# Minibinder replacements against a serine acetyltransferase

The target is serine acetyltransferase from Methanosarcina.

Target sequence: MSKVTIFFLNISFKLIFWYRISRYCYLKSKMTRRALVFIKYRQYLLGGNEIDYRAKLGKEIKFAHPSGVIIGAGVVIEDKVTIFQQTTFGSHGHKDEPKSYPTIKQGAIIYSGAKVIGGITVHENAVIGANSVVLIDVPKNSTAVGIPAKIIE

Starting binder: EDMFEYTFNLGDYEMTLKDFLENLEDFKEEDFGEYYEKFKEKLEELYKKGKFSFDKVMDALIAFLEEIASQ

Predicted starting complex, target first:
């Protein structure tokens, strides 16, 4: 493997490594808020990424390019989801709603620059096009593109 | 020394203590190097006393992180 490829693989692994540590400590109530913020800072130093320890990430998440990925507190990302750079998974800011963060189902692919916002679901193996702003549910095996994103057949 | 071959699961990842520590090596070269070495010494102490376990490794790591976060 080239040095560039090894470098990115190490960053992706370290990003998940710190998330898993922070998640464990959060669930076990073993660490202060200051220490959890420090771990968040380490993730930021790895490439400007921020994965909230309250988010729920499944197995085999792939960060194709681990740079500028933001994953908010209520986000659920299931197994084998692929996430490209400069993507955001977040709330629309209305904290009183029961579900204000998105759920990304198994195998979905989120291309670079996509913003997935609000209490929506991106279903199994769905594809989110680059730089799309996704505010609606995306059906299984479908593709959404655009600003705002529309399902394309 | 077989401390480095100790295996455990961090979430869905099975790893050795060697792999675990490699992910922390950046602290050796940073302003936290002294604290990192102290953390490693604590792990060695636990291993020699037969007290090595995943929970004890994580307790030592948490103490290390709390200490450097207070700087």
């Amino acid at each position: 493997m080239s040095k560039v490829t090894i470098f990115f693989l190490n960053i992706s692994f370290k990003l998940i490594f710190w998330y898993r540590i922070s998640r464990y400590c959060y669930l076990k109530s073993k660490m202060t808020r200051r220490a959890l913020v420090f771990i968040k800072y380490r993730q930021y130093l790895l490439g400007g990424n921020e994965i909230d320890y309250r988010a729920k990430l499944g197995k085999e998440i792939k960060f194709a390019h681990p740079s500028g990925v933001i994953i908010g507190a209520g986000v659920v990302i299931e197994d084998k989801v692929t996430i490209f750079q400069q993507t955001t998974f977040g709330s629309h800011g209305h904290k009183d709603e029961p579900k204000s963060y998105p759920t990304i189902k198994q195998g979905a692919i989120i291309y670079s620059g996509a913003k997935v916002i609000g209490g929506i679901t991106v279903h199994e193996n769905a594809v989110i096009g680059a730089n799309s702003v996704v505010l609606i549910d995306v059906p299984k095996n479908s593709t959404a593109v655009g600003i705002p994103a529309k399902i394309i057949e | 020394e077989d401390m480095f071959e100790y295996t455990f699961n961090l979430g869905d990842y099975e790893m050795t203590l060697k792999d675990f520590l490699e992910n922390l090596e950046d602290f050796k070269e940073e302003d936290f190097g002294e604290y990192y070495e102290k953390f490693k010494e604590k792990l060695e102490e636990l291993y020699k006393k037969g007290k090595f376990s995943f929970d004890k490794v994580m307790d030592a790591l948490i103490a290390f992180l709390e200490e450097i976060a207070s700087q």

All structures and binding outcomes here are computed predictions, not measurements.

1. Tyr13→Lys/Asn23→Tyr replaces binder residues that rest against target Ile16 and against target Phe13 and Phe17, respectively. With the starting design as the baseline, predicted affinity stays about level, so the start remains the running best. Lys13 only grazes target Phe13, while Tyr23 adds target Lys14 to that position's partners. A loss and a gain may cancel.

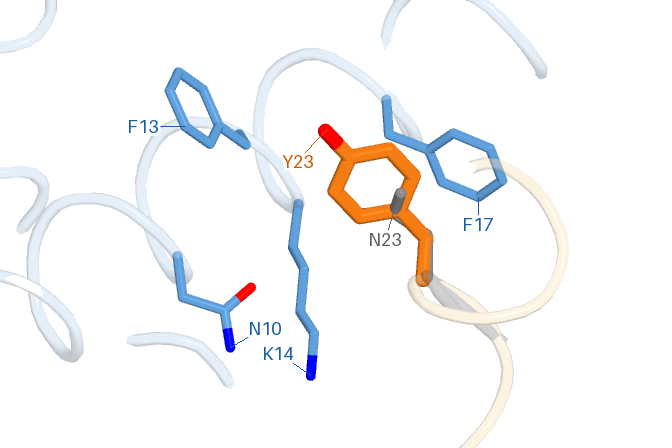
Asn23→Tyr (old side chain gray, new orange) is shown with target Asn10, Phe13, Lys14 and Phe17 (blue). Each close-up shows one of several predicted models, with close polar atoms joined by dashes; the description keeps to bonds found in a majority of the models.

2. In Leu24→Trp/Leu65→Ile/Glu66→His/Ala69→Thr, both original leucines touch target Trp18, Glu66 hydrogen-bonds to target Thr32, and Ala69 meets target Arg34 and Phe38. The variant's predicted affinity, set against the running best, comes out far behind. No reliable bound arrangement emerges. Crowding by tryptophan and lost hydrogen bonds are both plausible causes.

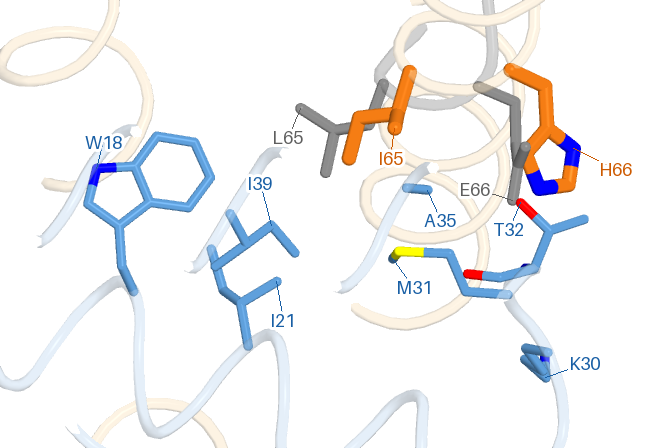
Glu66→His/Leu65→Ile is overlaid on the earlier pose, near target Trp18, Thr32 and Ile39.

3. Glu30→Arg/Ile68→Gly alters a salt bridge to target Arg42 and a contact with target Phe38. Predicted affinity worsens. Neither new residue holds a steady contact, probably because arginine faces a like charge and glycine has no side chain to offer the ring.

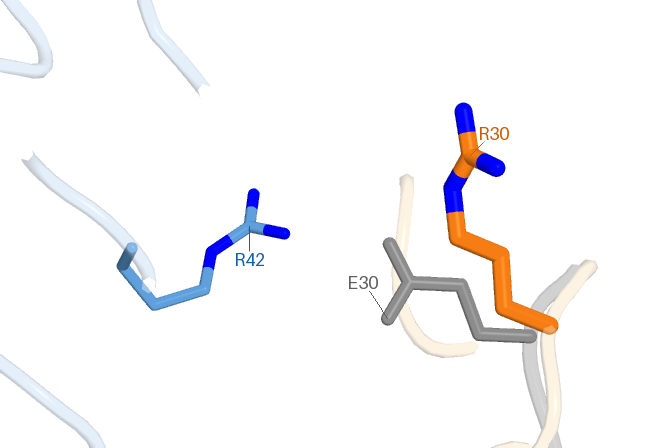
Glu30→Arg is shown with target Arg42.

4. Tyr13→Glu/Ile68→Tyr changes the binder's contacts with target Ile16 and Phe38. Relative to the running best, it lowers predicted affinity. Glu13 takes over the salt bridge to target Arg20 from binder Asp12, Tyr68 stays on Phe38, and binder Glu66 leaves target Ala35. The larger ring may unsettle this end of the binder's third helix.

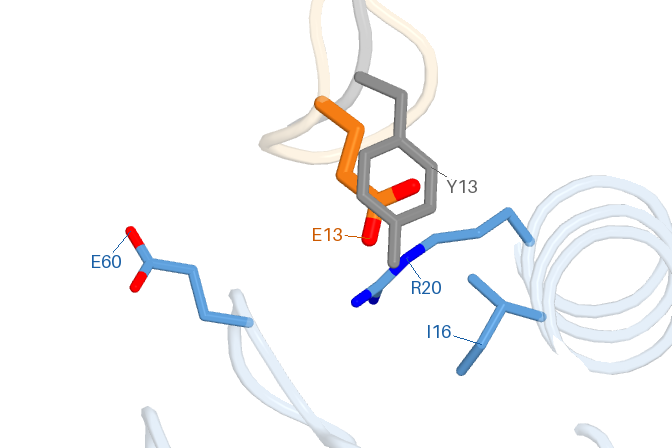
Tyr13→Glu is shown with target Ile16, Arg20 and Glu60.

5. In Leu10→Lys/Asn23→Glu, the leucine lies against target Phe17, Arg20 and Ile21, and the asparagine against target Phe13 and Phe17. Modelled affinity falls far behind the running best. The binder cannot be placed with confidence, perhaps because charges are costly to bury against this largely nonpolar surface.

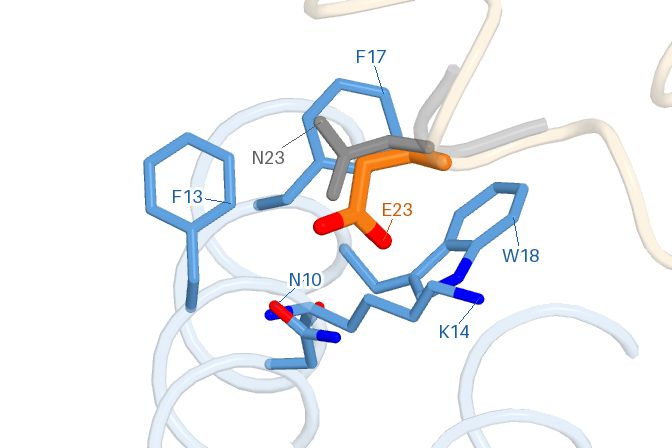
Asn23→Glu is overlaid on the earlier pose, near target Phe13, Lys14 and Phe17.

6. Leu10→Met/Gly11→Gln/Asn23→Arg/Phe27→Glu changes the same two positions, a glycine that grazes target Arg20, and a ring lying against target Trp18, Phe38 and Arg42. Predicted affinity worsens. Met10 keeps leucine's partners and Gln11 hydrogen-bonds to Arg20, but Arg23 leaves target Phe17. Glu27 bonds to Trp18 and Arg42 while giving up Phe38, and binder Glu30 loses its salt bridge. The new polar contacts apparently fail to repay the lost packing.

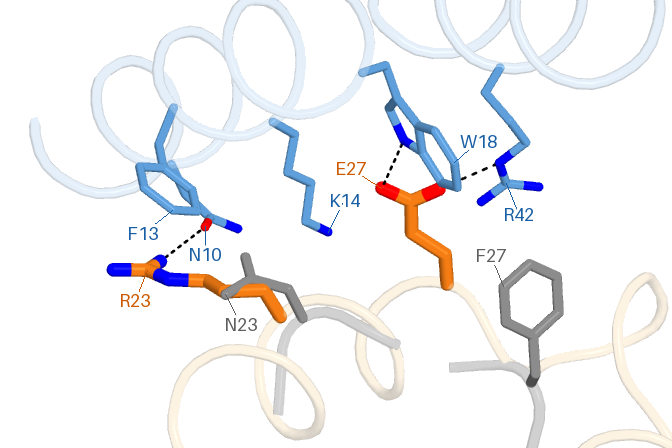
Phe27→Glu/Asn23→Arg is shown near target Phe13, Trp18 and Arg42, with the old binder overlaid on the new pose.

7. Asn23→Leu/Leu24→Trp replaces neighbors that together cover target Phe13, Phe17 and Trp18. With the running best as the baseline, it sharply lowers predicted affinity. No dependable pose is found. Trp24 is shared with trial 2, suggesting that it is too bulky, though it is never tested alone.

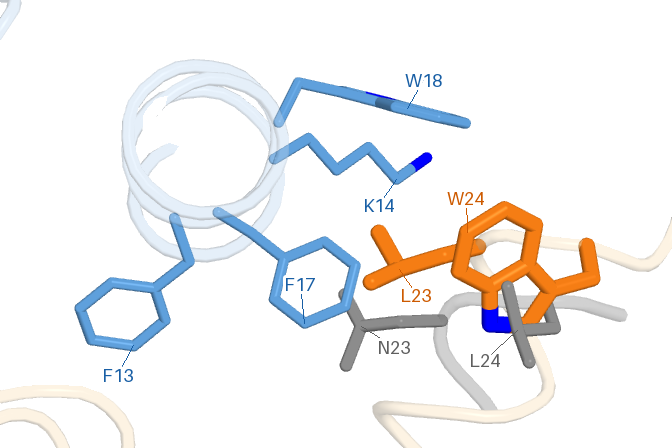
Asn23→Leu/Leu24→Trp is shown with target Phe13, Lys14, Phe17 and Trp18.

8. Asp2→Asn/Tyr13→Glu replaces a loop residue with no steady contact and the tyrosine on target Ile16. Predicted affinity comes out ahead, and this variant becomes the running best. Asn2 remains unengaged, while Glu13 again supplants binder Asp12 at target Arg20. That salt bridge is the likely benefit, which points to Tyr68 as the liability in trial 4.

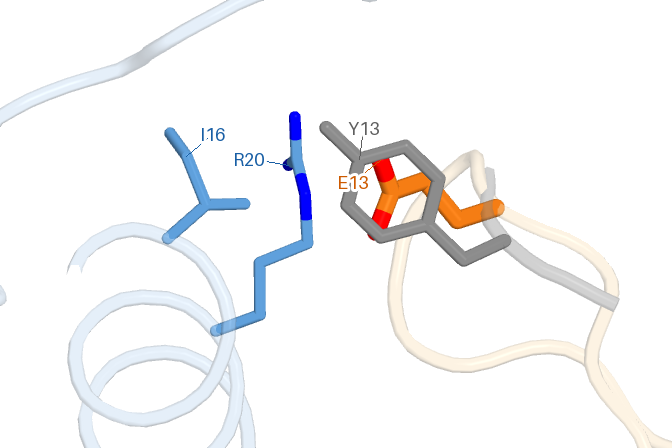
Tyr13→Glu is shown with target Ile16 and Arg20.

9. Phe27→Tyr adds a hydroxyl to the ring touching target Trp18, Phe38 and Arg42. Computed affinity worsens. The binder adopts a different pose, with a backbone hydrogen bond between Tyr27 and target Lys28. The original site may accommodate the longer, more polar side chain poorly.

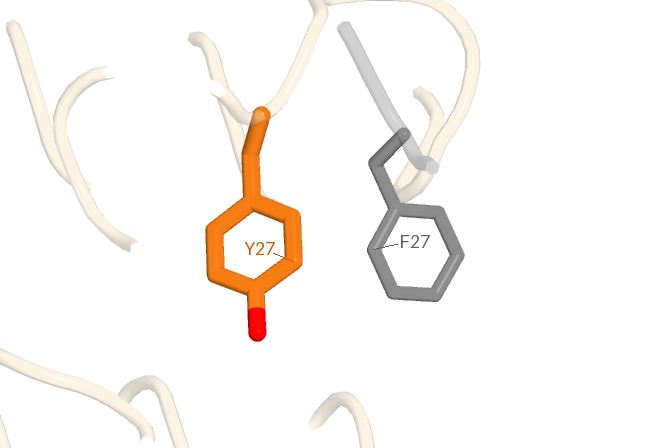
Phe27→Tyr is shown with the old binder overlaid on the new pose.

10. Asp12→Lys/Asp26→Glu/Phe54→Asn/Ile62→Trp alters contacts with, in order, target Lys59, Lys14, Tyr24, and Cys25 with Lys30. Against the running best, it greatly lowers expected affinity. Glu26 bridges to target Lys14 and Arg42, and Trp62 gains target Thr32 and a hydrogen bond to the Lys30 backbone. However, Asn54 scarcely reaches Tyr24 and Lys12 sits beside Lys59, so lost aromatic packing and charge repulsion may outweigh the gains.

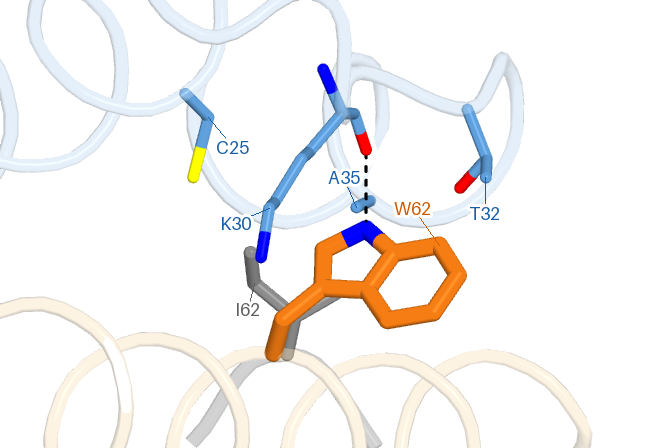
Ile62→Trp is shown with target Cys25, Lys30, Thr32 and Ala35.

11. In Gly11→Glu/Phe27→Ile/Leu61→Phe/Ile62→Phe, the glycine has no steady partner, Phe27 meets target Trp18, Phe38 and Arg42, Leu61 meets target Ile21, and Ile62 meets target Cys25 and Lys30. Predicted affinity comes out ahead, and all four replacements carry forward. Glu11 lies along target Arg20, Arg23 and Tyr24, Ile27 keeps the ring's partners, Phe61 adds Trp18, and Phe62 adds Tyr24. Broader packing probably offsets the polar bonds lost to target Lys14 and Tyr24, but no single replacement can be credited.

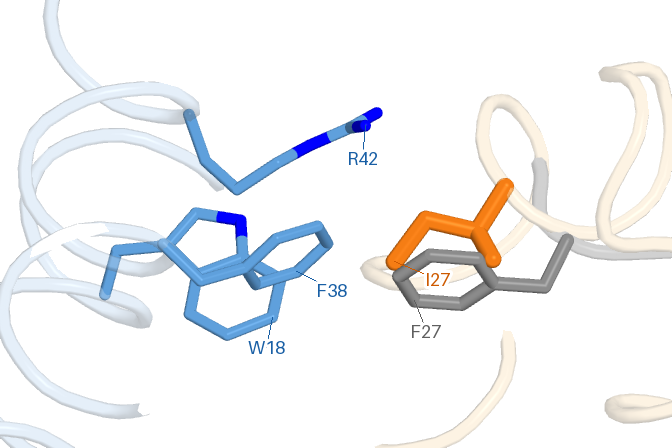
Phe27→Ile is shown with target Trp18, Phe38 and Arg42.

12. Leu65→Met replaces a residue now touching target Trp18 and Phe38. Predicted affinity is roughly maintained, and the running best keeps leucine. Methionine trades Trp18 for target Ile21, seemingly an even exchange of nonpolar contacts.

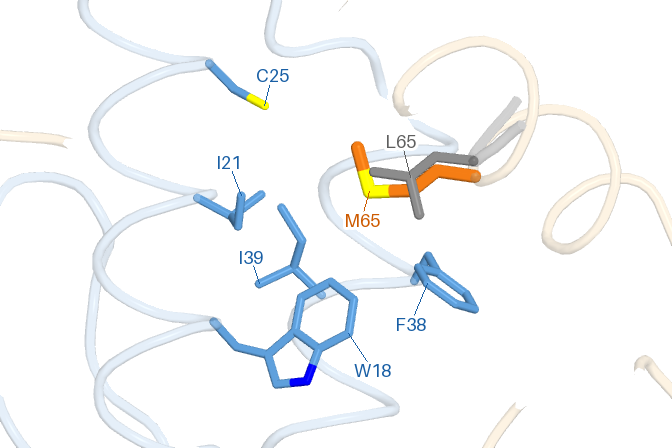
Leu65→Met is shown with target Trp18, Ile21 and Phe38.

13. Leu10→Ala/Met58→Ile changes a leucine nestled among target Phe17, Arg20, Ile21 and Tyr24, and a methionine on Tyr24. Relative to the running best, it steeply lowers predicted affinity. Ile58 keeps Tyr24 and adds Ile21, but Ala10 loses steady contact and binder Glu11 sheds some packing. The space vacated by leucine is the likelier cause.

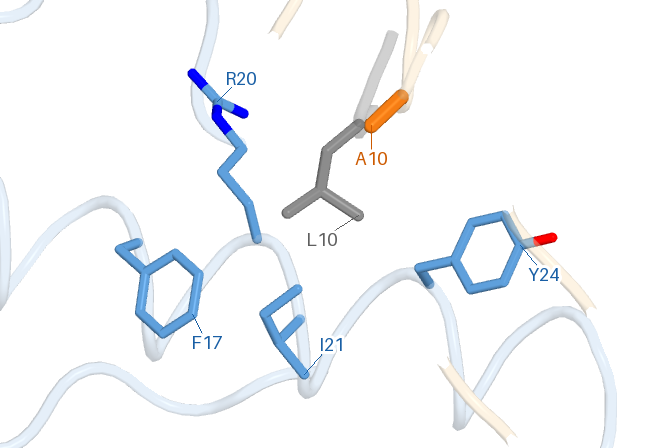
Leu10→Ala is shown with target Phe17, Arg20, Ile21 and Tyr24.

14. Glu13→Tyr puts the starting residue in place of the acid paired with target Arg20. Modelled affinity comes out behind the running best. Tyrosine rests on target Ile16 and Arg20, and binder Glu11 picks up the salt bridge. This lone replacement suggests that the charge is better supplied from position 13.

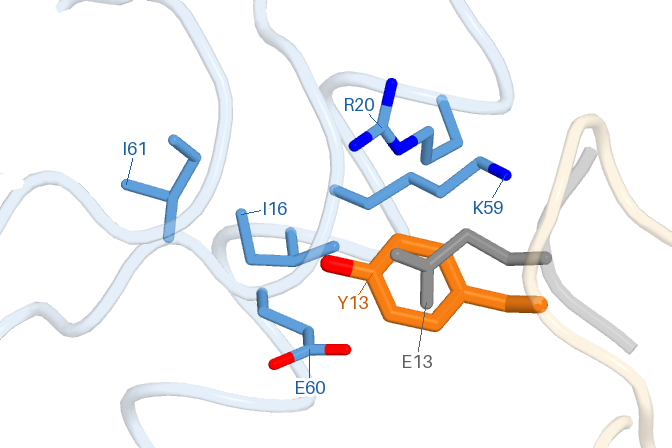
Glu13→Tyr is shown with target Ile16, Arg20 and Lys59.

15. Leu10→Tyr/Phe54→Gly replaces two residues touching target Tyr24, the leucine also meeting target Phe17, Arg20 and Ile21. Predicted affinity worsens greatly. Tyr10 misses Phe17 and Gly54 makes no lasting contact; either loss of aromatic packing could be responsible.

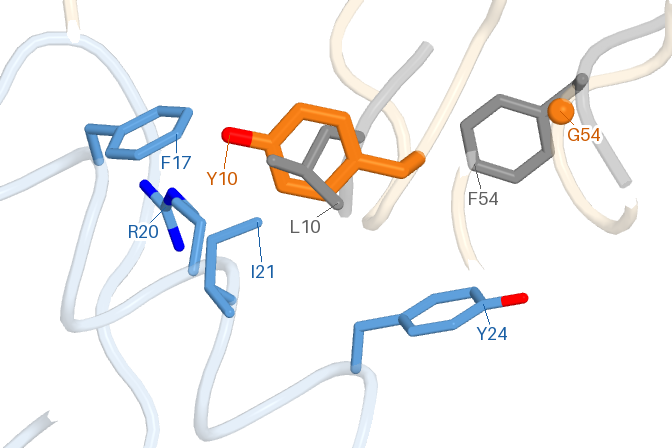
Leu10→Tyr/Phe54→Gly is shown with target Phe17, Arg20, Ile21 and Tyr24.

16. Glu13→Gln/Leu24→Met/Asp26→Gln/Ala69→Tyr replaces acids paired with target Arg20 and Arg42, the leucine on target Phe17 and Trp18, and the alanine on target Arg34 and Phe38. It lowers predicted affinity far below the running best. Gln13 retains only a hydrogen bond, Gln26 hardly reaches Arg42, and Tyr69 gains no partners. Binder Met24 and Leu10 both lose Phe17. Neutralized charges and looser packing probably contribute together.

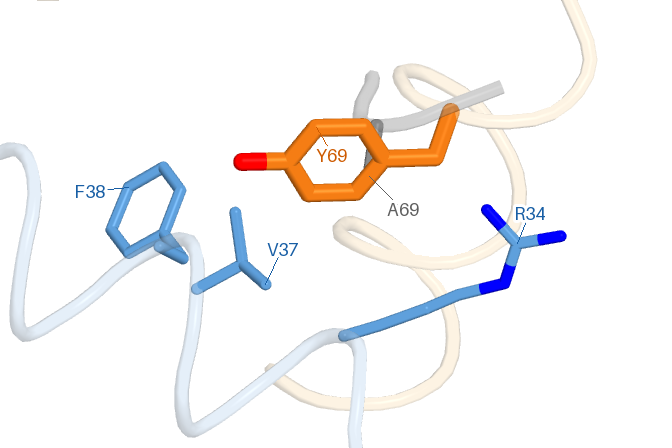
Ala69→Tyr is shown near target Arg34, Val37 and Phe38, with the old binder overlaid on the new pose.

17. Asp26→Phe/Phe61→Met exchanges an acid paired with target Arg42 and a ring against target Trp18 and Ile21. Expected affinity comes out far behind the running best. With no trustworthy pose, the missing salt bridge and missing ring are only possible explanations.

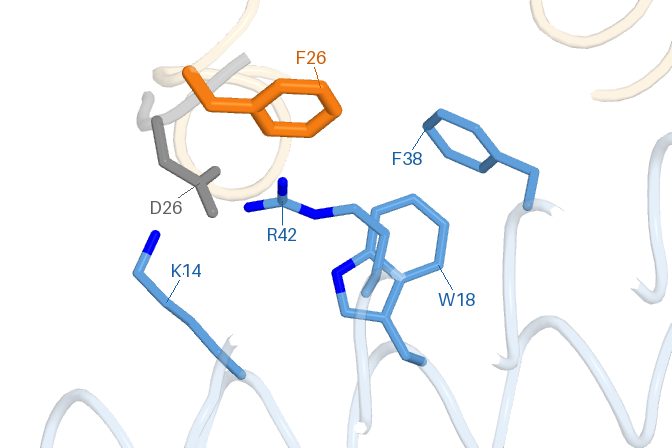
Asp26→Phe is shown with target Lys14, Trp18, Phe38 and Arg42.

18. Glu13→Ser shortens and neutralizes the partner of target Arg20. Predicted affinity worsens. Serine only brushes the arginine, supporting the inference that this position benefits from reach and negative charge.

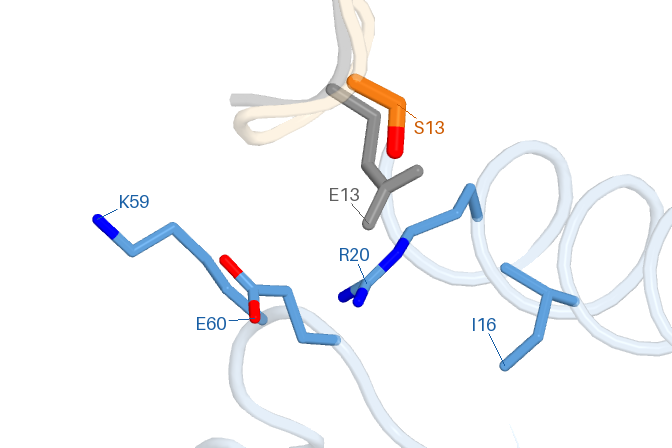
Glu13→Ser is shown with target Ile16, Arg20, Lys59 and Glu60.

19. Phe62→Leu replaces a ring touching target Tyr24, Cys25 and Lys30. With the running best as the baseline, it raises predicted affinity and is kept. Leucine retains Cys25 and Lys30 but leaves Tyr24, while binder Phe61 gains target Phe17 and binder Asn23 hydrogen-bonds to the backbone of target Lys14. The smaller side chain may let the binder settle better, so trial 11 may have improved despite Phe62.

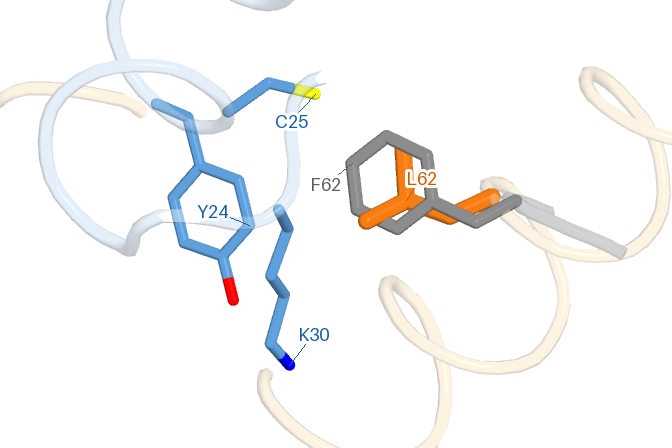
Phe62→Leu is shown with target Tyr24, Cys25 and Lys30.

The best design overall comes from trial 19 and carries Asp2→Asn/Gly11→Glu/Tyr13→Glu/Phe27→Ile/Leu61→Phe/Ile62→Leu. Its predicted affinity is far better than that of the start, and its interface is modelled with confidence.

Final binder: ENMFEYTFNLEDEEMTLKDFLENLEDIKEEDFGEYYEKFKEKLEELYKKGKFSFDKVMDAFLAFLEEIASQ

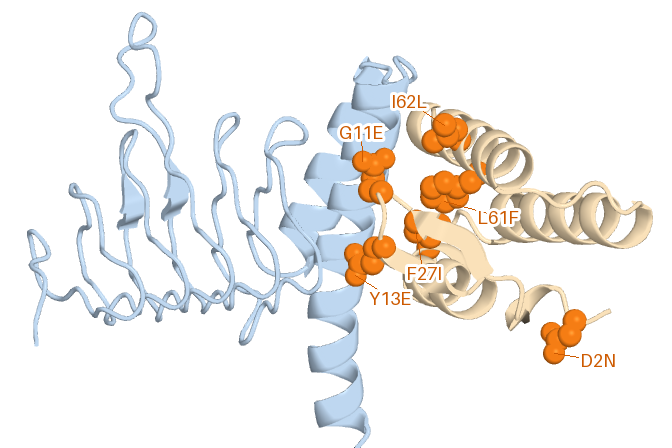
The final complex shows the target in pale blue and the binder in pale orange, with side chains that differ from the start as orange spheres.

The predictions favor a closely fitted nonpolar center over target Phe17, Trp18, Ile21, Tyr24, Cys25 and Phe38. The binder supplies it with leucines at 10, 24, 62 and 65, isoleucines at 27 and 68, methionine at 58, and phenylalanines at 20, 54 and 61. Single replacements favor leucine over phenylalanine at 62 and allow methionine at 65. Most other preferences rest on combined replacements, and Phe20 is never varied.

Around that center, the predictions favor acids facing the target's basic residues. The best supported is binder Glu13 with target Arg20. Binder Asp26 and Glu30 pair with target Arg42, binder Asp59 with target Lys30, and binder Glu11 lies beside target Arg20 and Arg23.

The predictions disfavor designs that remove the acids at binder positions 13, 26 or 30, shrink Leu10 or Phe54, put a charge at 10 or a polar group at 27, or place a large ring at 24 or 68. Additional contacts do not reliably improve predicted binding; fit and matching charge appear to matter more.